# Editing a nanobody against the pyocin activator PrtN

The target is the pyocin activator protein PrtN from Rhodobacterales, or possibly one domain of it. The site is mostly helical, with a little strand and loop, and mixes greasy side chains with polar and charged ones. The binder is a 125-residue nanobody that meets it with all three of its binding loops, CDR1, CDR2 and CDR3.

Target sequence: MDTTELLLKHYGFRPYIPLAEAGSLWGHTEKTMKDKIDSGEIRLPYFTSDGKQKSVKLVRVANIATILDQRSAEADREFAKLWS

Starting nanobody: DVQLVESGGGLVQPGGSLRLSCAASGRTFSLSSMGWFRQAPGKAREFVVAIAVLEGTHDAVSLEGRFTISRDNAKNTVYLQINSLRPEDTAVYYCASSGPGSKGEADEEEGYAYWGQGTLVTVSS

Co-folded model of the target and the binder:
């Protein structure tokens, strides 16, 4: 099962989830997540289904999977350096 | 749907160390942020430490690094190492886990959906 499938299972097979819900992976509220995404600290794009500011902010589960995979790949490269 | 069971509490001497464990049941433990809280007699429950999936650990500022969280995803277990124990550390220690709908920061109770029953740590005077 790849990372996207694992995350989809975790989120009830929803390909898009509220930013507030995704924030628990970082230990952050929606507001903190938004602030860190807007500043560039967290590279997780969010959107609204209708483009309006007051609408629910959504993120793509596949983008969360990419972040997890990137963090894992970084760890693998550092491990390989130590043991090469 | 997630059950958390703390263990490892007991009576210890001042200056000693103790390691608490929290066993989690659930298929997505590796996708949950985990935290430790404590409640001393007659006081509100307070944040101790947390470990997030994507941002590492969150520590209570006032605890001077005496409390260290770690996790073992293969065993679905989170640990709390408590060093240099003091009488004021006497409390019931609670393990907590985030859920898909958690709405708080990692240092807030609202960040957690599931709670254990607690384990008592008593530091003798």
């Amino acid at each position: 099962m790849d990372t996207t499938e694992l995350l989809l299972k975790h989120y009830g097979f929803r390909p898009y989830i509220p930013l507030a819900e995704a924030g628990s992976l970082w230990g952050h509220t929606e507001k903190t997540m938004k602030d860190k995404i807007d500043s560039g600290e967290i590279r997780l794009p969010y959107f609204t289904s209708d483009g309006k500011q007051k609408s629910v902010k959504l993120v793509r589960v596949a983008n969360i999977a990419t972040i997890l995979d990137q963090r894992s790949a970084e760890a693998d490269r550092e491990f390989a350096k130590l043991w090469s | 749907d997630v059950q958390l069971v703390e263990s490892g509490g007991g009576l210890v001497q001042p200056g000693g160390s103790l390691r608490l464990s929290c066993a989690a049941s659930g298929r997505t433990f590796s996708l949950s942020s985990m935290g430790w809280f404590r409640q001393a007699p007659g006081k509100a429950r307070e944040f101790v430490v947390a470990i997030a999936v994507l941002e590492g650990t969150h520590d209570a500022v006032s605890l001077e690094g005496r409390f260290t969280i770690s996790r073992d995803n293969a065993k679905n277990t989170v640990y709390l190492q408590i060093n240099s124990l003091r009488p004021e550390d006497t409390a019931v220690y609670y393990c907590a886990s985030s859920g898909p709908g958690s709405k708080g920061e990692a240092d807030e109770e609202e960040g957690y959906a599931y709670w254990g029953q607690g384990t008592l740590v008593t530091v003798s005077s």

Every structure and binding effect here is a computed prediction, with no laboratory measurement behind it. Residues are numbered sequentially along each chain, without an antibody numbering scheme. Each candidate edits the best design so far, called the parent, and is compared with it.

## Leu54Ile

The predicted verdict for Leu54Ile in the binder's CDR2: binding is steady. Leu54 lies against the target's Leu25, Trp26, Ile67 and Leu68, and its backbone hydrogen-bonds to Leu25 and Arg71. Isoleucine, equally greasy but branched nearer the backbone, keeps all of these except the Ile67 contact. The parent stays.

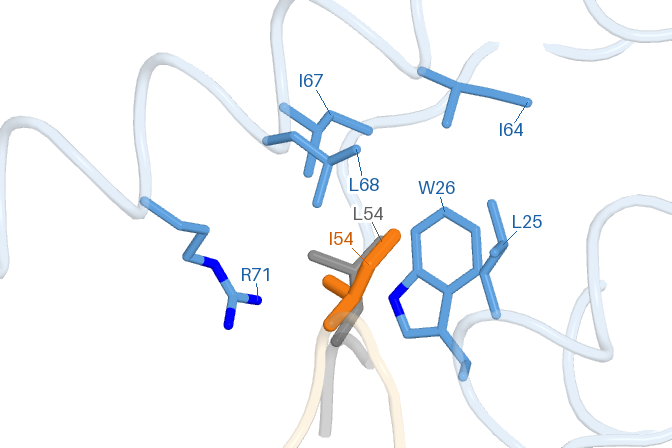
Leu54Ile near Leu25, Trp26, Ile67, Leu68 and Arg71, with the old side chain gray, the new one orange and target residues blue. Here and below, any dashes link polar atoms that lie close in one sampled model; the text counts only contacts that most of the models share.

## Gly104Leu

With Gly104Leu in CDR3, predicted binding is diminished. The glycine only grazes the target's Gly27, His28 and Thr29, and the leucine variant has no reliable pose to inspect. The loop may need glycine's small size or backbone freedom, and the parent keeps it.

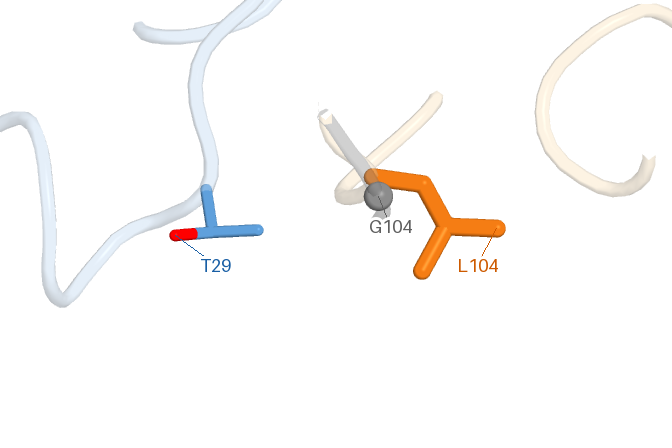
Gly104Leu beside the target's Thr29.

## Glu55Phe, Pro100Arg and Glu105Asp

For the variant with Glu55Phe in CDR2 plus Pro100Arg and Glu105Asp in CDR3, predicted binding deteriorates sharply. In the parent, Glu55 forms a salt bridge with the target's Lys36 and a hydrogen bond with His28. Pro100 rests on the target's Glu21, and Glu105 hydrogen-bonds to His28, Thr29 and Thr32. The variant cannot be placed with confidence, and no single edit can be blamed. All three are dropped.

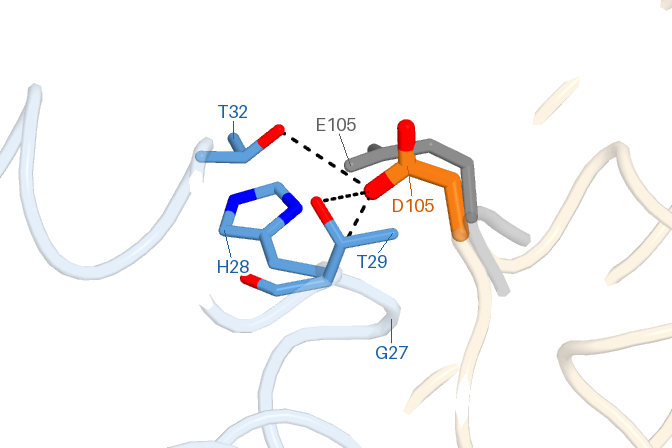
Glu105Asp with the target's Gly27, His28, Thr29 and Thr32.

## Glu105Leu

Here's the takeaway for Glu105Leu: modelled binding holds steady. Leucine cannot make the glutamate's hydrogen bonds and only brushes the target's Thr29. The binder's Ala106 also loses a backbone bond, but Gly101 and Gly104 gain their own, to the target's Glu21 and Ala20. These may compensate, which suggests the glutamate is replaceable. The parent is unchanged.

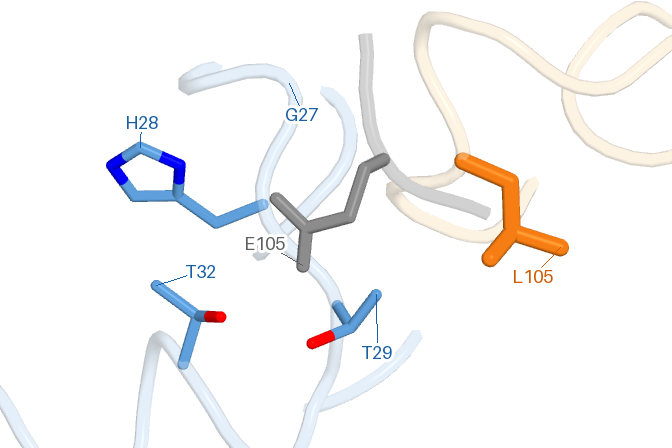
Glu105Leu with the target's Gly27, His28, Thr29 and Thr32.

## Lys103Arg

For this binder, Lys103Arg in CDR3 is predicted to help binding. The lysine hardly reaches the target's Thr29, whereas arginine lies against Ala20 and Glu21 and forms a salt bridge with the latter. The charge is the same, so the benefit plausibly comes from arginine's reach and broad, flat tip. This candidate becomes the parent.

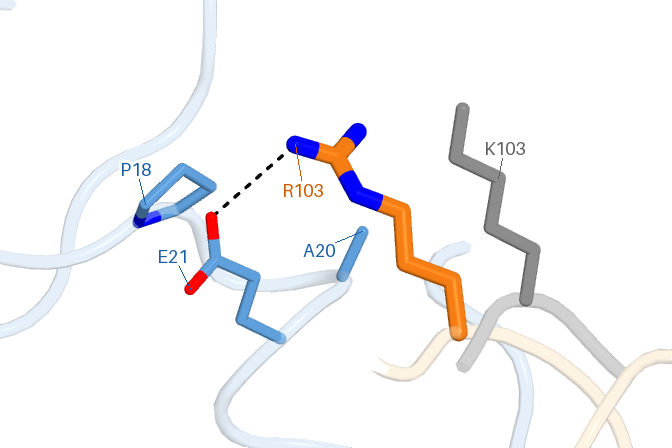
Lys103Arg with the target's Pro18, Ala20 and Glu21.

## Gly104Ala

The computed verdict on Gly104Ala: binding worsens. Alanine skims the target's Gly27, His28 and Thr29 just as glycine does, while the binder's Arg103 trades packing on Glu21 for Pro18. Even a methyl group seems to disturb the loop, so the glycine stays.

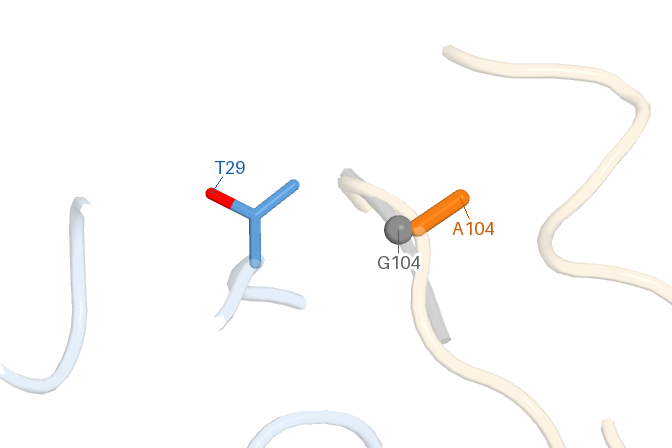
Gly104Ala beside the target's Thr29.

## Gly99Ser

With Gly99Ser in CDR3, predicted binding is preserved. Glycine makes only a glancing contact with the target's Ser24, and serine hydrogen-bonds to it through its backbone. Meanwhile the binder's Arg103 loses its salt bridge with Glu21. Gain and loss may cancel, and the edit is not kept.

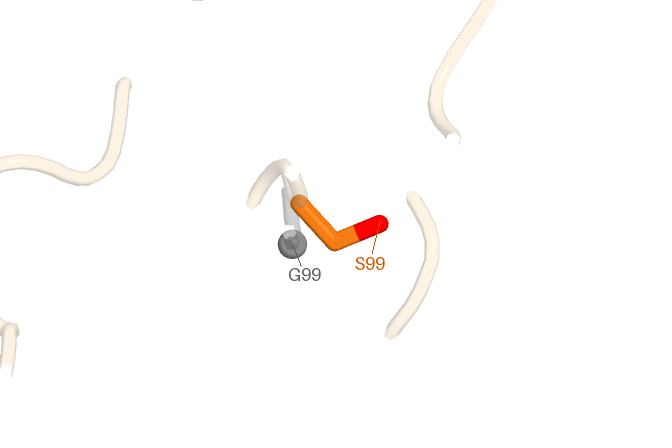
Gly99Ser, with no target residue close enough to draw.

## Ser33Ile

For the Ser33Ile variant in CDR1, binding to the target probably deteriorates. Serine hydrogen-bonds to the backbone of the target's Ser24. Isoleucine has no hydroxyl to do so and makes only faint contact with Ser24 and Gly27. The binder's Glu55 and Glu105 also stop packing against His28. The spot appears to prefer a polar group, and the edit is discarded.

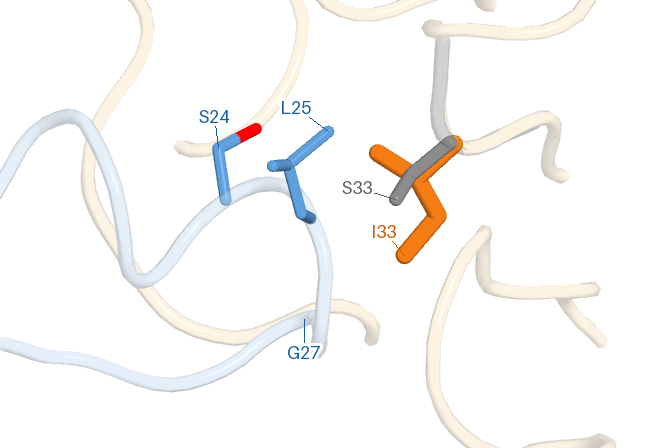
Ser33Ile with the target's Ser24, Leu25 and Gly27.

## Gly101Asn, Arg103Tyr and Gly104Leu

The takeaway for Gly101Asn, Arg103Tyr and Gly104Leu together in CDR3: predicted binding deteriorates. Tyr103 still covers the target's Ala20 and Glu21 but has no charge for a salt bridge. Asn101 finds no lasting contact, and Leu104 touches as lightly as glycine did. The binder's Ser33 loses its hydrogen bond, and Pro100 leaves the target's His10 and Tyr11, where it sits in this parent. The edits' effects cannot be separated, and none is kept.

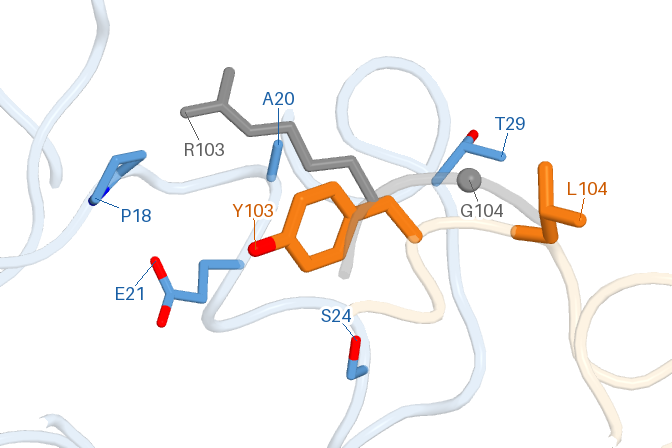
Arg103Tyr and Gly104Leu with the target's Pro18, Ala20, Glu21, Ser24 and Thr29.

## Gly104Arg

For this binder, Gly104Arg is expected to hinder binding. The long, charged side chain adds nothing to glycine's light contacts. The binder's Pro100 loses its packing on Tyr11, and Arg103 its packing on Glu21. Since small, greasy and charged replacements all fall short, the loop's shape probably depends on this glycine, which remains.

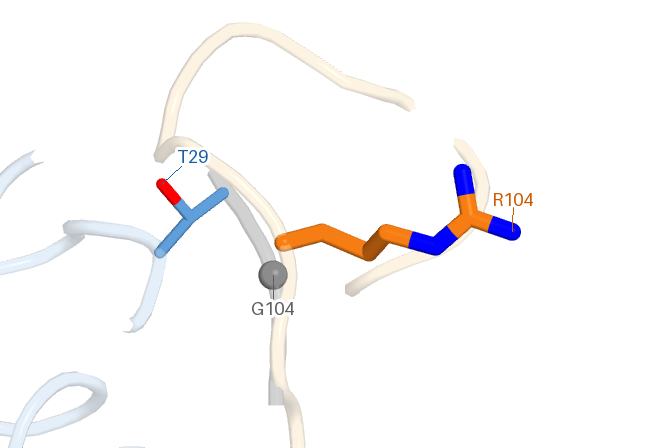
Gly104Arg beside the target's Thr29.

## Leu31Phe, Ser98Asn and Gly104Ile

The modelled verdict for Leu31Phe in CDR1 with Ser98Asn and Gly104Ile in CDR3: binding worsens. Leu31 sits against the target's Leu6, Leu7 and His10, and phenylalanine extends that contact to Leu68. Asn98 stays at the fringe of the target's Ser24, as serine did, and Ile104 grazes only Thr29. Losing the glycine is a likely cause given the earlier candidates, though it is not isolated here. The parent stands.

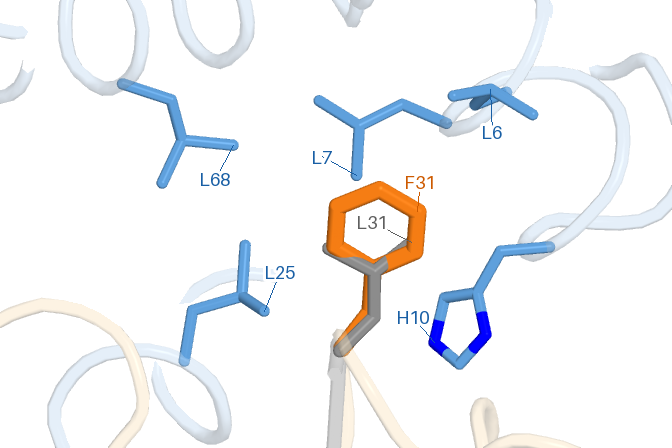
Leu31Phe with the target's Leu6, Leu7, His10, Leu25 and Leu68.

## Ser33Thr

With Ser33Thr, predicted binding is enhanced. Threonine keeps the hydrogen bond to the backbone of the target's Ser24 and adds no new contact, so the contacts do not explain the gain. Threonine and isoleucine branch alike, and their opposite outcomes point to the hydroxyl as important. Thr33 joins Arg103 in the new parent.

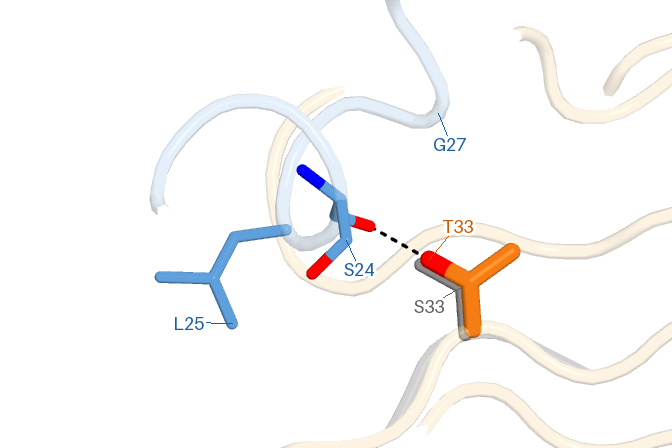
Ser33Thr with the target's Ser24, Leu25 and Gly27.

## Gly101His

For the Gly101His variant, binding probably deteriorates. Histidine presses against the target's Glu21, which glycine only skims, and CDR1 picks up some packing. However, the binder's Pro100 comes away from His10 and Tyr11, and Arg103 from Ala20. The ring seems to win its contact at its CDR3 neighbors' expense, and it is not kept.

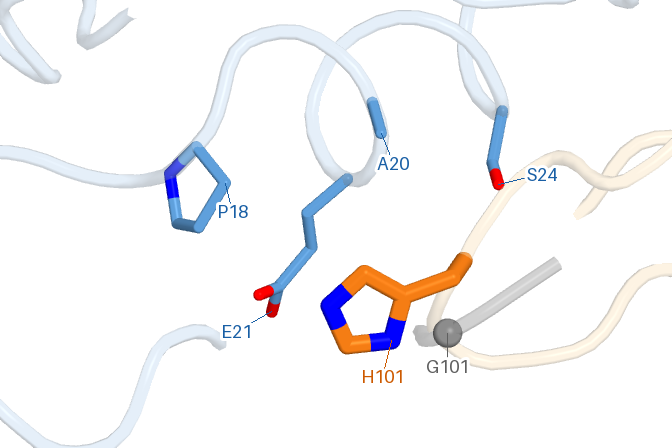
Gly101His with the target's Pro18, Ala20, Glu21 and Ser24, with the old binder laid onto the new pose.

## Ser102Phe

Here's the takeaway for Ser102Phe in CDR3: computed binding deteriorates severely. Both side chains sit at the edge of the target's Ala20, Glu21 and Ser24, and the binder's Gly101 even gains a backbone hydrogen bond to Glu21. The contacts do not account for the drop, though a large greasy ring may suit this mostly polar spot poorly. Serine stays.

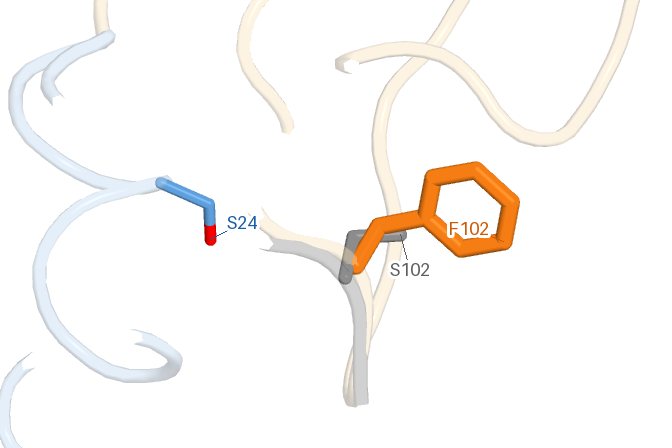
Ser102Phe beside the target's Ser24.

## Leu31Phe, Glu55Asp and Glu105Pro

For this binder, Leu31Phe, Glu55Asp and Glu105Pro together are predicted to help binding. Phe31 again adds the target's Leu68 to the Leu6, Leu7 and His10 patch. The shorter Asp55 keeps its contact with Trp26 but gives up His28 and the Lys36 salt bridge, while escaping the like charge of the target's Glu41. Pro105 rests on Thr29 without the glutamate's hydrogen bonds and may stiffen the loop, where Gly101 gains a backbone bond to the target's Glu21. The credit belongs to the set, and all three edits enter the parent.

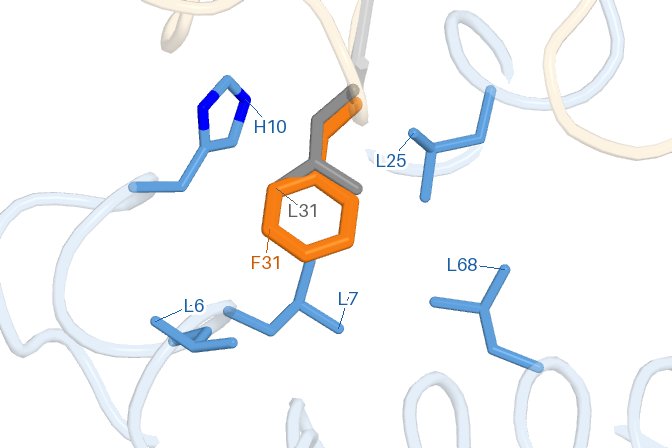
Leu31Phe with the target's Leu6, Leu7, His10, Leu25 and Leu68.

## Leu54Ile on the updated parent

The predicted verdict for Leu54Ile on this parent: binding is steady. Isoleucine keeps the contacts with the target's Leu25, Trp26, Ile67 and Leu68 but lets go of Arg71. The binder's Asp55 gains a salt bridge to that arginine and a hydrogen bond to Trp26, perhaps making up the difference. Leucine is retained.

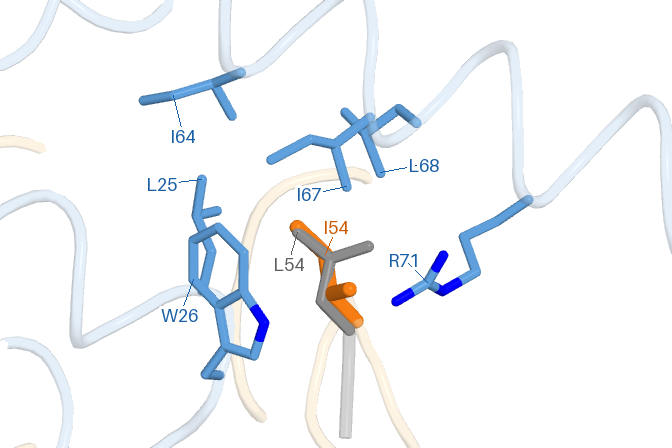
Leu54Ile with the target's Leu25, Trp26, Ile67, Leu68 and Arg71.

## Ala52Gln, Leu54Trp and Pro100Ile

With Ala52Gln and Leu54Trp in CDR2 and Pro100Ile in CDR3, predicted binding is greatly diminished. In the parent, Ala52 and Leu54 both sit against the target's Trp26, and Pro100 against His10 and Tyr11. All three replacements are larger, so crowding is possible, but no dependable pose emerges to show which matters. The set is dropped.

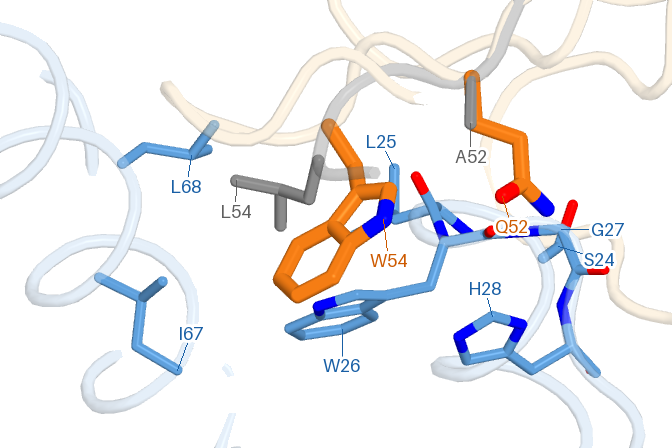
Leu54Trp and Ala52Gln near the target's Leu25, Trp26, Ile67 and Leu68, with the variant laid onto the earlier design's pose.

## Pro100Val

For the Pro100Val variant, predicted binding deteriorates sharply. Proline's ring lies against the target's His10 and Tyr11, and with valine the binder's placement becomes uncertain. The two are similar in size and both nonpolar, so proline's constraint on the backbone is probably what counts. Losing it may also explain the large drops in both combinations that replaced it. Proline stays.

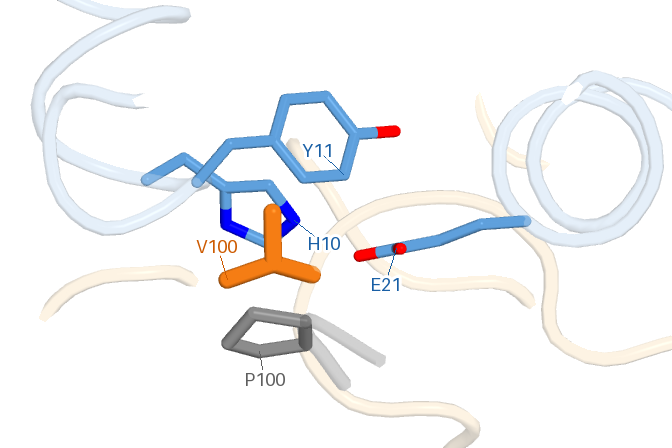
Pro100Val near the target's His10, Tyr11 and Glu21, with the variant laid onto the earlier design's pose.

## Phe31Ile

The takeaway for Phe31Ile: modelled binding deteriorates. Isoleucine keeps the target's Leu6, Leu7 and His10 but falls short of Leu68, and the binder's Ser98 loses a hydrogen bond to the target's Ser24. The longer aromatic side chain appears to fill this patch better, so Phe31 remains.

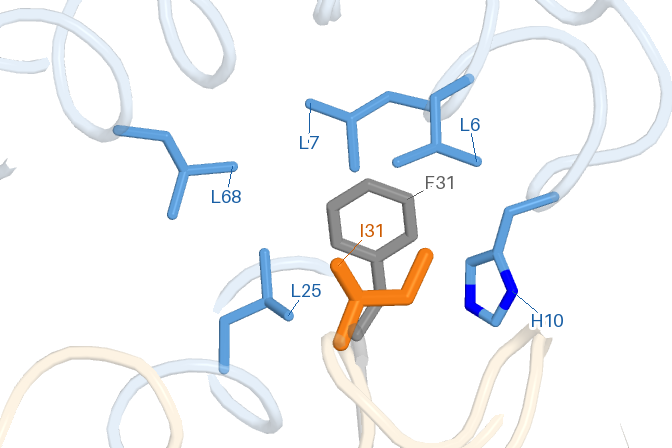
Phe31Ile with the target's Leu6, Leu7, His10, Leu25 and Leu68.

## The resulting design

The best design carries Leu31Phe, Ser33Thr, Glu55Asp, Lys103Arg and Glu105Pro. It is predicted to bind far better than the starting nanobody, and its interface is modelled with confidence.

Final nanobody: DVQLVESGGGLVQPGGSLRLSCAASGRTFSFSTMGWFRQAPGKAREFVVAIAVLDGTHDAVSLEGRFTISRDNAKNTVYLQINSLRPEDTAVYYCASSGPGSRGPADEEEGYAYWGQGTLVTVSS

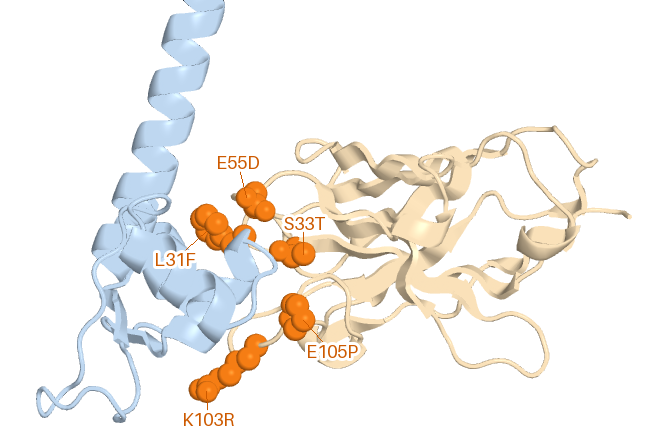
The whole final complex, with the target pale blue, the binder pale orange and the side chains that differ from the start as orange spheres.

## What PrtN wants from a binder

The predictions favor nonpolar side chains on the target's greasy surface. Binder position 31 does well with phenylalanine, which spans Leu6, Leu7, His10 and Leu68. Position 54 accepts leucine or isoleucine against Leu25, Trp26, Ile67 and Leu68.

The target's backbone from Ser24 to Gly27 supplies hydrogen bonds to the binder's Thr33, Val53, Leu54, His58 and Ala106. Position 33 favors a small side chain with a hydroxyl, threonine above serine.

In CDR3, the predictions favor proline at 100 against the target's His10 and Tyr11, and arginine at 103 across Pro18, Ala20 and Glu21, although its salt bridge is absent from the final model. The starting glutamates at 55 and 105 appear dispensable, with aspartate and proline doing well alongside Phe31.

The edits to avoid, by these predictions, are replacing Pro100 or Gly104, putting bulky rings at 101 or 102, and removing the hydroxyl at 33. Residues in this loop can matter even when they hardly touch the target, probably because they position the neighbors that do.